# Mutating a nanobody against GroES

The nanobody covered a surface of eukaryotic GroES, a co-chaperonin, formed by the N-terminal segment, neighbouring strands and the loops beside them. Hydrophobic side chains lay there among polar and basic ones.

Target sequence: MAQLMSVARRLKPLLDRVLVEKAVTPTVSAGGILLPETTTKVNSGVVVATGPGSKTKDGTLIPCDVKNGDTVLLPEYGGTPVKLEGHEGKEFLLYRNDDILGVLED

Starting nanobody: EVQLVESGGGLVQPGGSLTLSCAASGFTFRVYIMAWYRQAPGKKRELVAGVDLDDNTEYMDSVKGRFTISRDNAKNSVYLQMNSLRAEDTAVYYCAAIALSSDDPAYWGQGTLVTVSS

Predicted starting complex, target first:
């Protein structure tokens, strides 16, 4: 049995919740000039952790549709912000599985 | 197919240095905690060093100040710089990848042998 690191804060999402690291949209150029961004750009992110899934009325487990490492398309709004100690420069959001719009594949 | 491939092990004298490398493929490297474990003959496998998603590091007490873990997400690689090696550092060293939501490593390498002997 391997020991786990204590330095990384763990988050184990419950039910069908999915922790996503949101992609950073640049607002400043390399020269420090503010960049206009289109208002139609859709949110995306990378799945960092998934819960075990939801249960049906019968108690059958329905796992999440996504897995760690997937690049996912997110709704423009929603998601519960999560701050993980030691990871303050990253934007994490919790979504329910059904709220994720899709998985971007190669 | 997920692969973690260690390299850089070998025979070195006490007080010497080695750099271990681990090349990863088949998964999204940057969202995993990466770690080095070691196992000496007849002993349990132990955590040596780890590095998380934001380059925060952790070391076992006996290697602090001597070993340095680092990662390069562009090359999907993790490294262990081992300085001031001692006989007790002799072991097979394993690269491991740990999901943020998991209590156990998801992926293990095959290991690379480090022998510290005069």
């Amino acid at each position: 049995m391997a020991q786990l690191m204590s330095v990384a804060r763990r988050l184990k999402p419950l039910l069908d919740r999915v922790l996503v690291e949101k992609a950073v949209t640049p607002t400043v150029s390399a020269g420090g000039i503010l960049l206009p961004e289109t208002t139609t750009k859709v949110n995306s992110g990378v799945v960092v952790a998934t819960g075990p899934g939801s249960k049906t009325k019968d108690g059958t487990l329905i796992p999440c549709d996504v897995k760690n490492g997937d690049t996912v398309l997110l709704p423009e709004y929603g998601g519960t912000p999560v701050k993980l100690e030691g990871h303050e420069g990253k934007e994490f959001l919790l979504y329910r599985n059904d709220d994720i719009l899709g998985v971007l594949e190669d | 197919e997920v692969q973690l491939v260690e390299s850089g092990g070998g025979l070195v004298q006490p007080g010497g240095s080695l750099t271990l490398s681990c090349a990863a493929s088949g998964f999204t490297f940057r969202v995993y905690i990466m770690a080095w474990y070691r196992q000496a003959p007849g002993k349990k496998r132990e955590l040596v060093a780890g590095v998380d998603l934001d380059d925060n590091t952790e070391y076992m007490d006996s290697v602090k100040g001597r070993f340095t873990i680092s990662r390069d997400n562009a090359k999907n690689s993790v490294y262990l710089q081992m300085n001031s090696l001692r006989a007790e550092d002799t072991a097979v060293y394993y690269c491991a990848a740990i999901a943020l939501s998991s209590d156990d490593p998801a992926y293990w390498g095959q290991g690379t042998l480090v022998t510290v002997s005069s």

All structures and outcomes here were predicted by a model and have not been verified by experiment. Numbering runs sequentially along each chain rather than by an antibody scheme. Each round mutated the best design so far, called the reference, and was compared with it. Residues belong to the binder unless assigned to the target.

## Round 1: I98F, S101F, D104E

In CDR3, Ser101 rested on target Ala49, while Ile98 and Asp104 only grazed the target's N-terminal segment. Introduced into the starting design, these mutations produced a loss in predicted binding. No reliable pose emerged, and the cause could not be narrowed to one mutation.

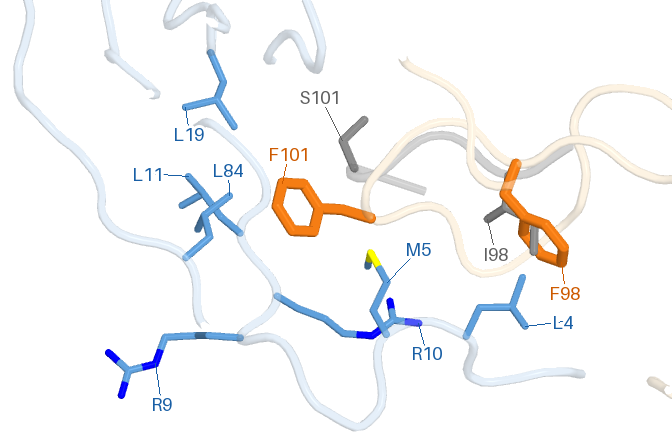
S101F and I98F near target Leu4, Arg10 and Leu19, with old side chains gray, new ones orange and target residues blue. These views use one predicted model apiece and draw its polar contacts as dashes; some don't hold up in repeat predictions, and the text doesn't count them.

## Round 2: S101E

Ser101, against target Ala49, became glutamate. The predicted effect on binding was positive, and this design became the reference. Glu101 kept that contact, reached target Lys12 and hydrogen-bonded to target Thr50 and Asn68. The longer, acidic side chain probably suited this polar patch beside a lysine.

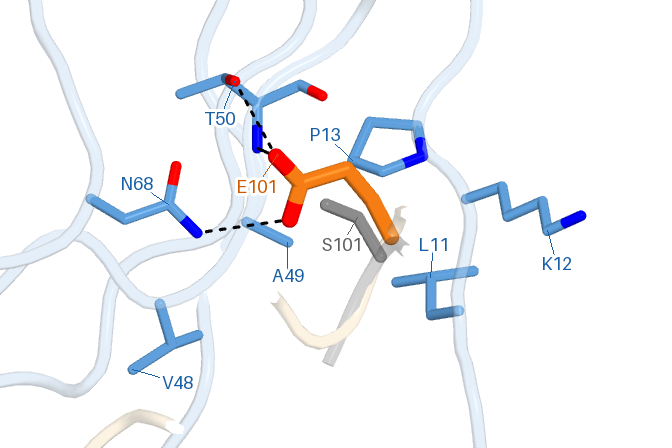
S101E with target Lys12, Ala49, Thr50 and Asn68.

## Round 3: E101L

Leucine replaced Glu101, the hydrogen-bond partner of target Thr50 and Asn68. With E101L, the binder was predicted to hold the target far less firmly. The model could not place it reliably, perhaps because a hydrocarbon side chain cannot supply those bonds.

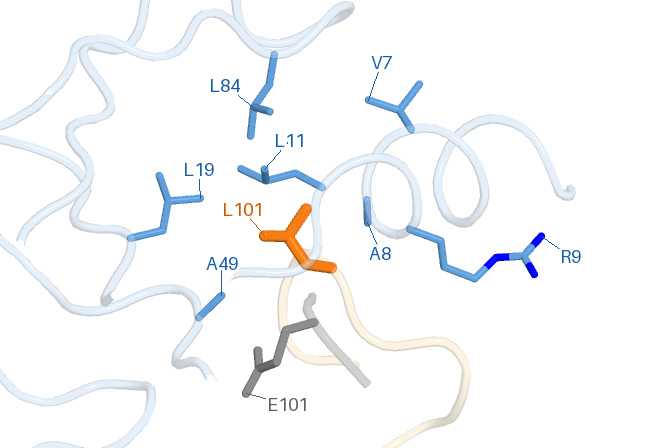
E101L with target Arg9, Leu11 and Ala49.

## Round 4: L53I, E58G, A99P

In CDR2, Leu53 brushed target His87 and Lys90, and Glu58 lay on target Met5 and Ser6, bonding to the latter's backbone. CDR3's Ala99 grazed target Arg10 and Asn68. The mutations made for a better predicted binder, and all were carried forward.

Ile53 settled against target His87 and Lys90, the Pro99 backbone hydrogen-bonded to target Arg10, and Leu100 gained contact with target Val48. Gly58 kept little contact. Proline may have steadied CDR3, but no mutation was tested alone.

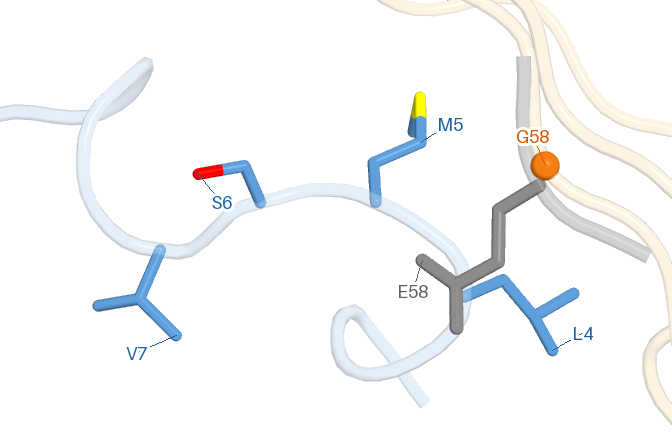
E58G with target Leu4, Met5, Ser6 and Val7.

## Round 5: D54G

Asp54 in CDR2 hydrogen-bonded to target His87 and formed a salt bridge with target Lys90. In the reference, D54G produced a loss in computed binding. Gly54 bonded to the histidine through its backbone only, suggesting that a side-chain contact mattered here.

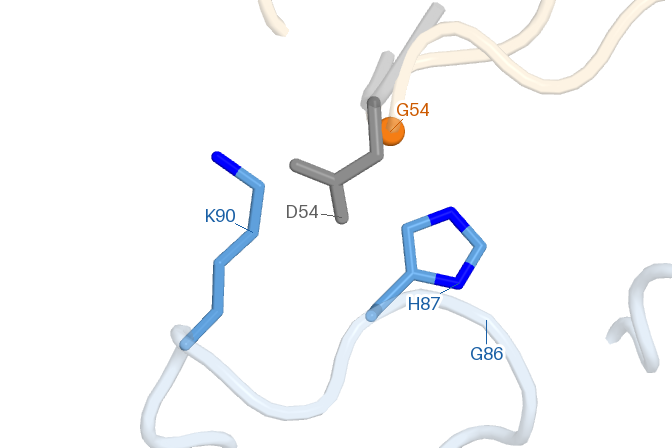
D54G with target Gly86, His87 and Lys90.

## Round 6: E101S

Glu101, engaged with target Lys12, Ala49, Thr50 and Asn68, reverted to serine. The modelled effect on binding was strongly negative. Only the contact with target Ala49 survived, so serine was presumably too short to reach the polar partners.

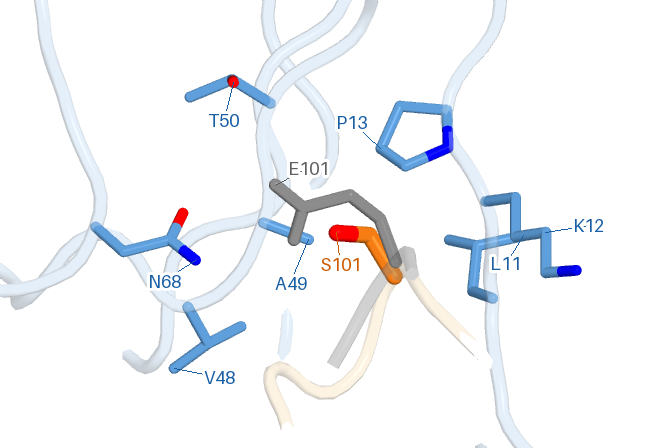
E101S with target Lys12, Ala49, Thr50 and Asn68.

## Round 7: N56R

Asn56 in CDR2 hydrogen-bonded to the backbone of target Gly86. With N56R, the binder's predicted hold was much weaker. Arg56 still touched that glycine but lost the bond, and its charge may have been unwelcome near target Arg9.

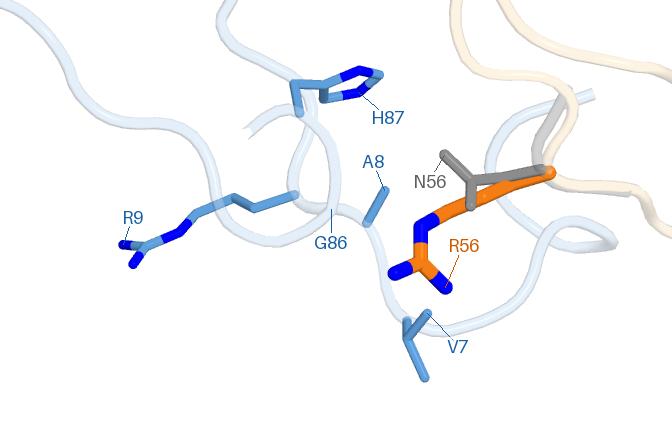
N56R with target Arg9, Gly86 and His87.

## Round 8: D54I

Isoleucine replaced Asp54, the polar partner of target His87 and Lys90. This made for a far worse predicted binder. There was no trustworthy pose to inspect, though a branched hydrophobic group plausibly fitted poorly at a hydrogen-bonding position.

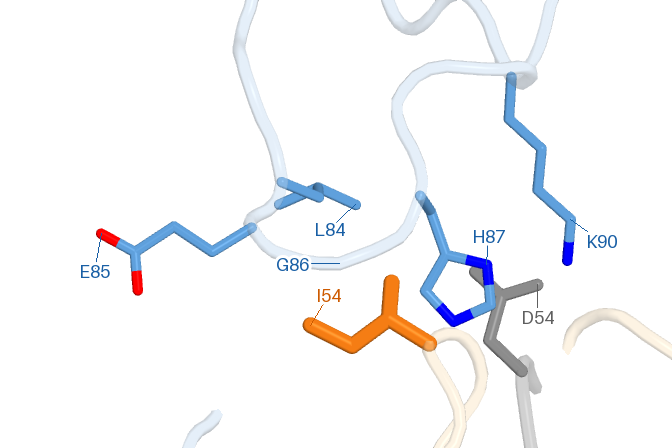
D54I with target Glu85, His87 and Lys90.

## Round 9: T57W

Thr57 in CDR2 scarcely reached target Leu4 and Met5. T57W produced no net change in predicted binding and was not kept. Trp57 found no lasting contact with the target, which probably explained why its bulk was tolerated.

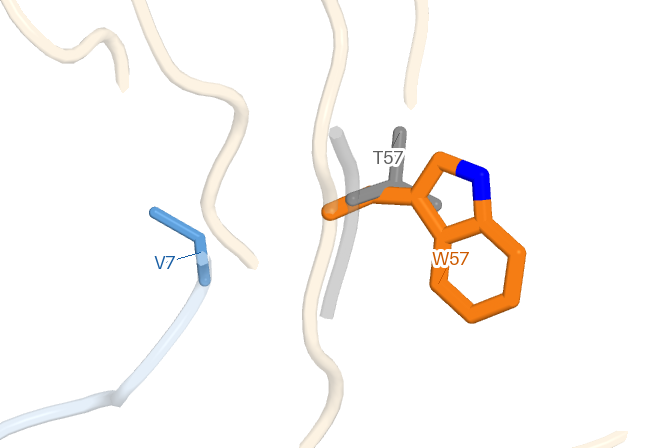
T57W with target Val7.

## Round 10: D52S

Asp52 in CDR2 leaned on target Met5. The computed effect of D52S on binding was sharply negative. Ser52 touched target Ala8 instead, and both Ile53 and Asp54 lost hold of target Lys90. Asp52 may therefore have helped position the whole loop.

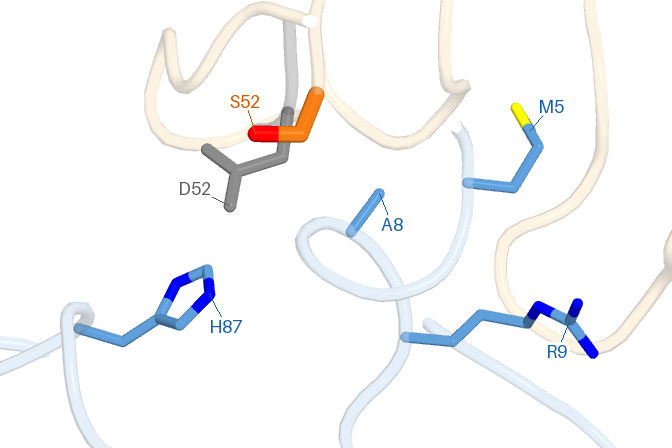
D52S with target Met5, Ala8 and His87.

## Round 11: R30F, D52H, G58F

Arg30 in CDR1 formed a salt bridge with target Glu21, Asp52 contacted target Met5, and Gly58 skimmed target Leu4 and Met5. With rings at these positions, the binder was expected to hold far less firmly. No dependable pose remained to distinguish lost charges from added bulk as the cause.

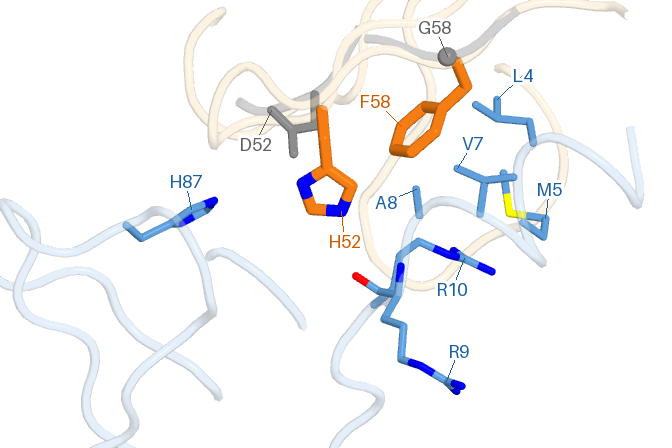
D52H and G58F with target Leu4, Met5 and His87.

## Round 12: Y32W, D54S, E101S

Tyr32 in CDR1 lay against target Asn68, Asp54 engaged target His87 and Lys90, and Glu101 bonded to target Thr50 and Asn68. Together, the mutations made for a worse predicted binder. Trp32 kept its partner, Ser54 retained only target His87, and Ser101 touched only target Ala49. Given round 6, E101S probably contributed.

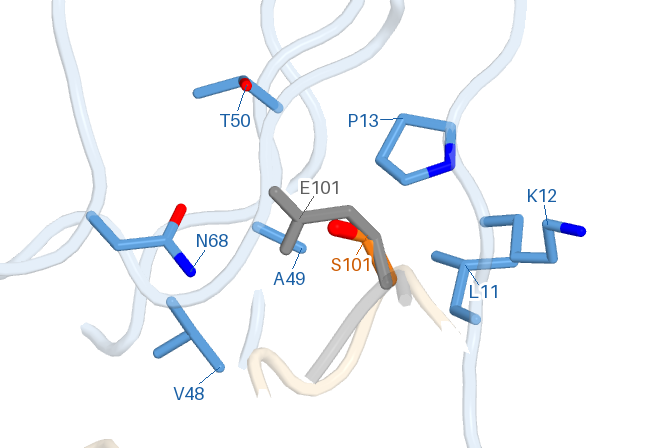
E101S with target Lys12, Ala49, Thr50 and Asn68.

## Round 13: D103W

Asp103 in CDR3 formed salt bridges with target Arg10 and Lys12. Introduced into the reference, D103W produced a loss in modelled binding. Trp103 lay against the arginine, apparently a poor substitute for pairing with the positive charges.

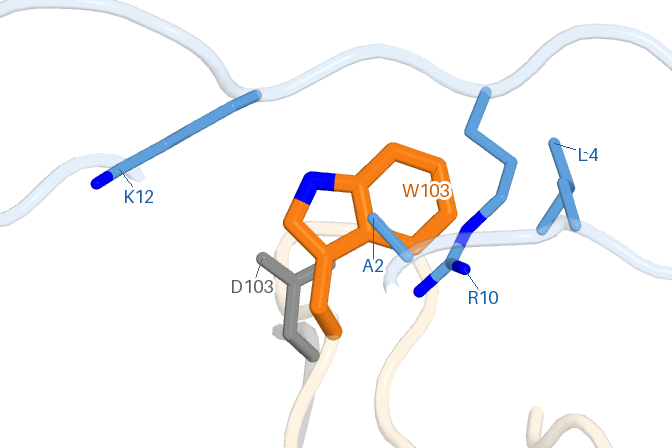
D103W with target Leu4, Arg10 and Lys12.

## Round 14: Y32W

Tyr32, resting on target Asn68, became tryptophan with no accompanying mutation. The predicted effect on binding was strongly negative. Trp32 touched the same residue, so the contacts did not explain the loss. The milder drop in round 12 suggested that the other mutations altered its cost.

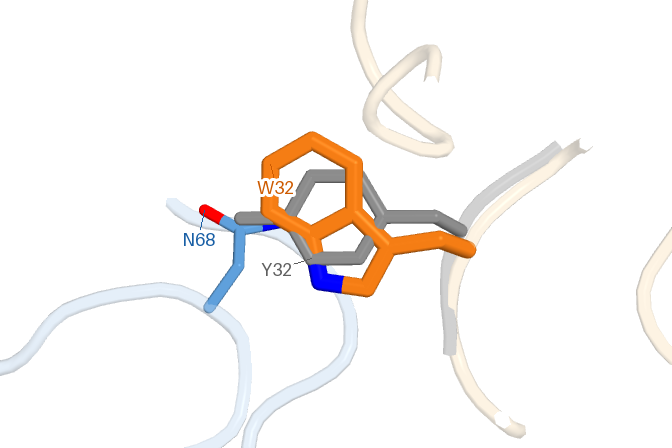
Y32W with target Asn68.

## Round 15: D54S

Serine alone replaced Asp54, which bonded to target His87 and paired with target Lys90. With D54S, the binder was predicted to hold the target more firmly, and it became the reference. Ser54 kept the hydrogen bond and packing with the histidine but gave up the salt bridge. Taken with the glycine and isoleucine results, this suggested that a small polar side chain mattered more than charge.

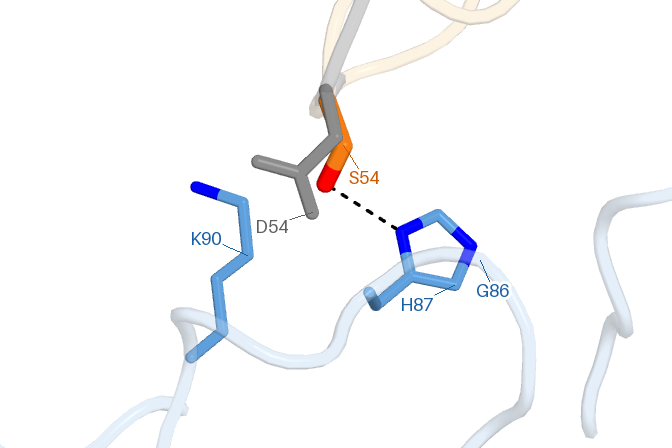
D54S with target Gly86, His87 and Lys90.

## Round 16: L100F

Leu100 in CDR3 sat on target Val48 and Ala49, its backbone bonded to target Arg10. L100F made for a better predicted binder and was carried forward. Phe100 kept those interactions and also pressed against target Arg10, Leu19, Leu84 and His87. The ring probably filled this largely hydrophobic patch more completely, outweighing losses that included the hydrogen bonds from Pro99 to target Arg10 and from Glu101 to target Thr50.

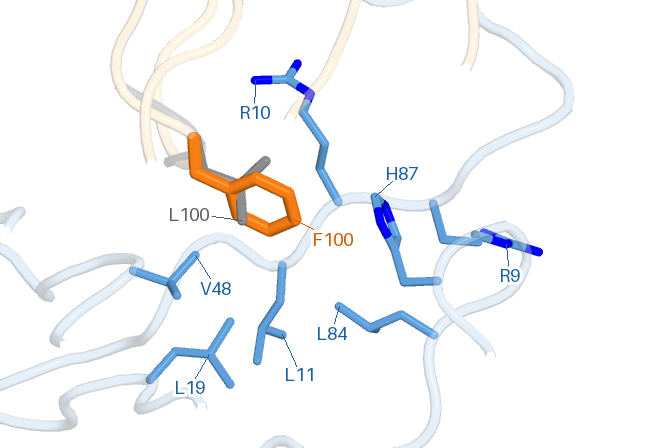
L100F with target Arg10, Leu19, Val48, Leu84 and His87.

## Round 17: D52E, I53R, F100D

Asp52 touched target Met5, Ile53 lay on target Lys90 and Phe92, and Phe100 covered the hydrophobic patch. These mutations produced a large loss in predicted binding. The model found no convincing pose. Placing charges at packing positions was a plausible cause, although the individual effects were not separated.

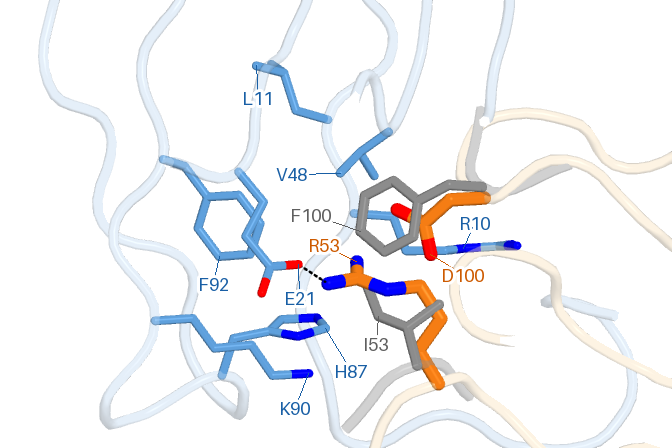
F100D and I53R with target Arg10, Val48, Lys90 and Phe92.

## Round 18: S54D, N56G, F100Y

Ser54 bonded to target His87 and Asn56 to target Gly86, while Phe100 occupied the hydrophobic patch. The combined effect on computed binding was strongly negative. Asp54 regained the salt bridge with target Lys90, but Gly56 lacked the hydrogen bond, and Tyr100 no longer contacted target Ala49, Leu84 or His87. Any of the mutations could have contributed.

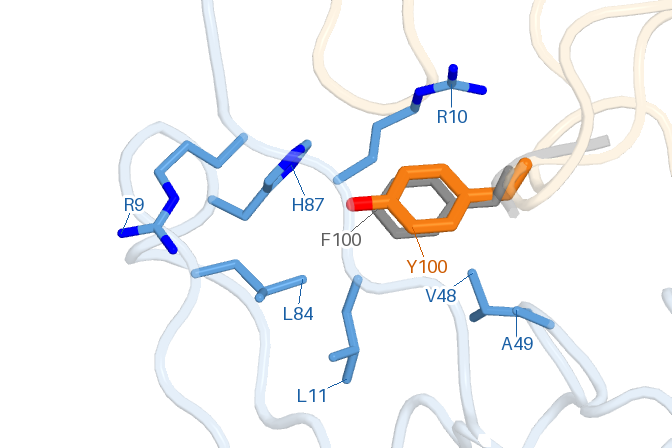
F100Y with target Arg10, Val48, Leu84 and His87.

## Round 19: S54E

Glutamate replaced Ser54, the hydrogen-bond partner of target His87. With S54E, the modelled binder held the target far less firmly. Glu54 touched target His87 and Lys90 but bonded to the backbone of target Gly89. Asp52 now bonded to the histidine, and Arg30 came close to the like-charged lysine. The longer side chain probably disturbed the local fit.

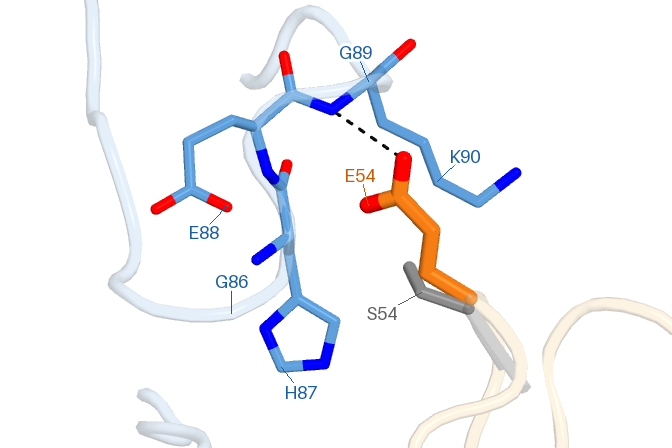
S54E with target His87, Gly89 and Lys90.

## Final design: L53I, D54S, E58G, A99P, L100F, S101E

The reference from round 16 was the best design overall. It was predicted to bind far better than the starting nanobody, with a confidently modelled interface.

Final sequence: EVQLVESGGGLVQPGGSLTLSCAASGFTFRVYIMAWYRQAPGKKRELVAGVDISDNTGYMDSVKGRFTISRDNAKNSVYLQMNSLRAEDTAVYYCAAIPFESDDPAYWGQGTLVTVSS

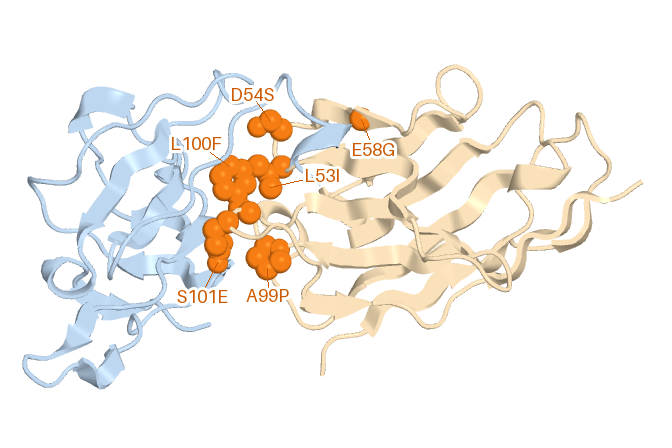
The final complex, with the target pale blue, the binder pale orange and side chains that differ from the start as orange spheres.

## What the predictions favored against this target

In CDR3, the predictions favored an aromatic anchor beside acidic side chains. Phe100 covered the patch around target Leu19, Val48 and Leu84. Glu101 reached target Lys12 and Asn68, and Asp103 paired with target Arg10 and Lys12. Serine or leucine at 101 and tryptophan at 103 weakened predicted binding.

In CDR2, they favored compact side chains: Asp52 on target Met5, Ser54 bonded to target His87, and Asn56 bonded to the backbone of target Gly86. Position 54 preferred a small hydrogen-bonding group even to a salt bridge. Ile53 supplied packing against target Lys90 and Phe92, though its benefit was seen only together with Gly58 and Pro99.

In CDR1, the predictions favored keeping Tyr32 against target Asn68 rather than enlarging it to tryptophan. They also argued against serine at 52, arginine at 56, and glycine, isoleucine or glutamate at 54.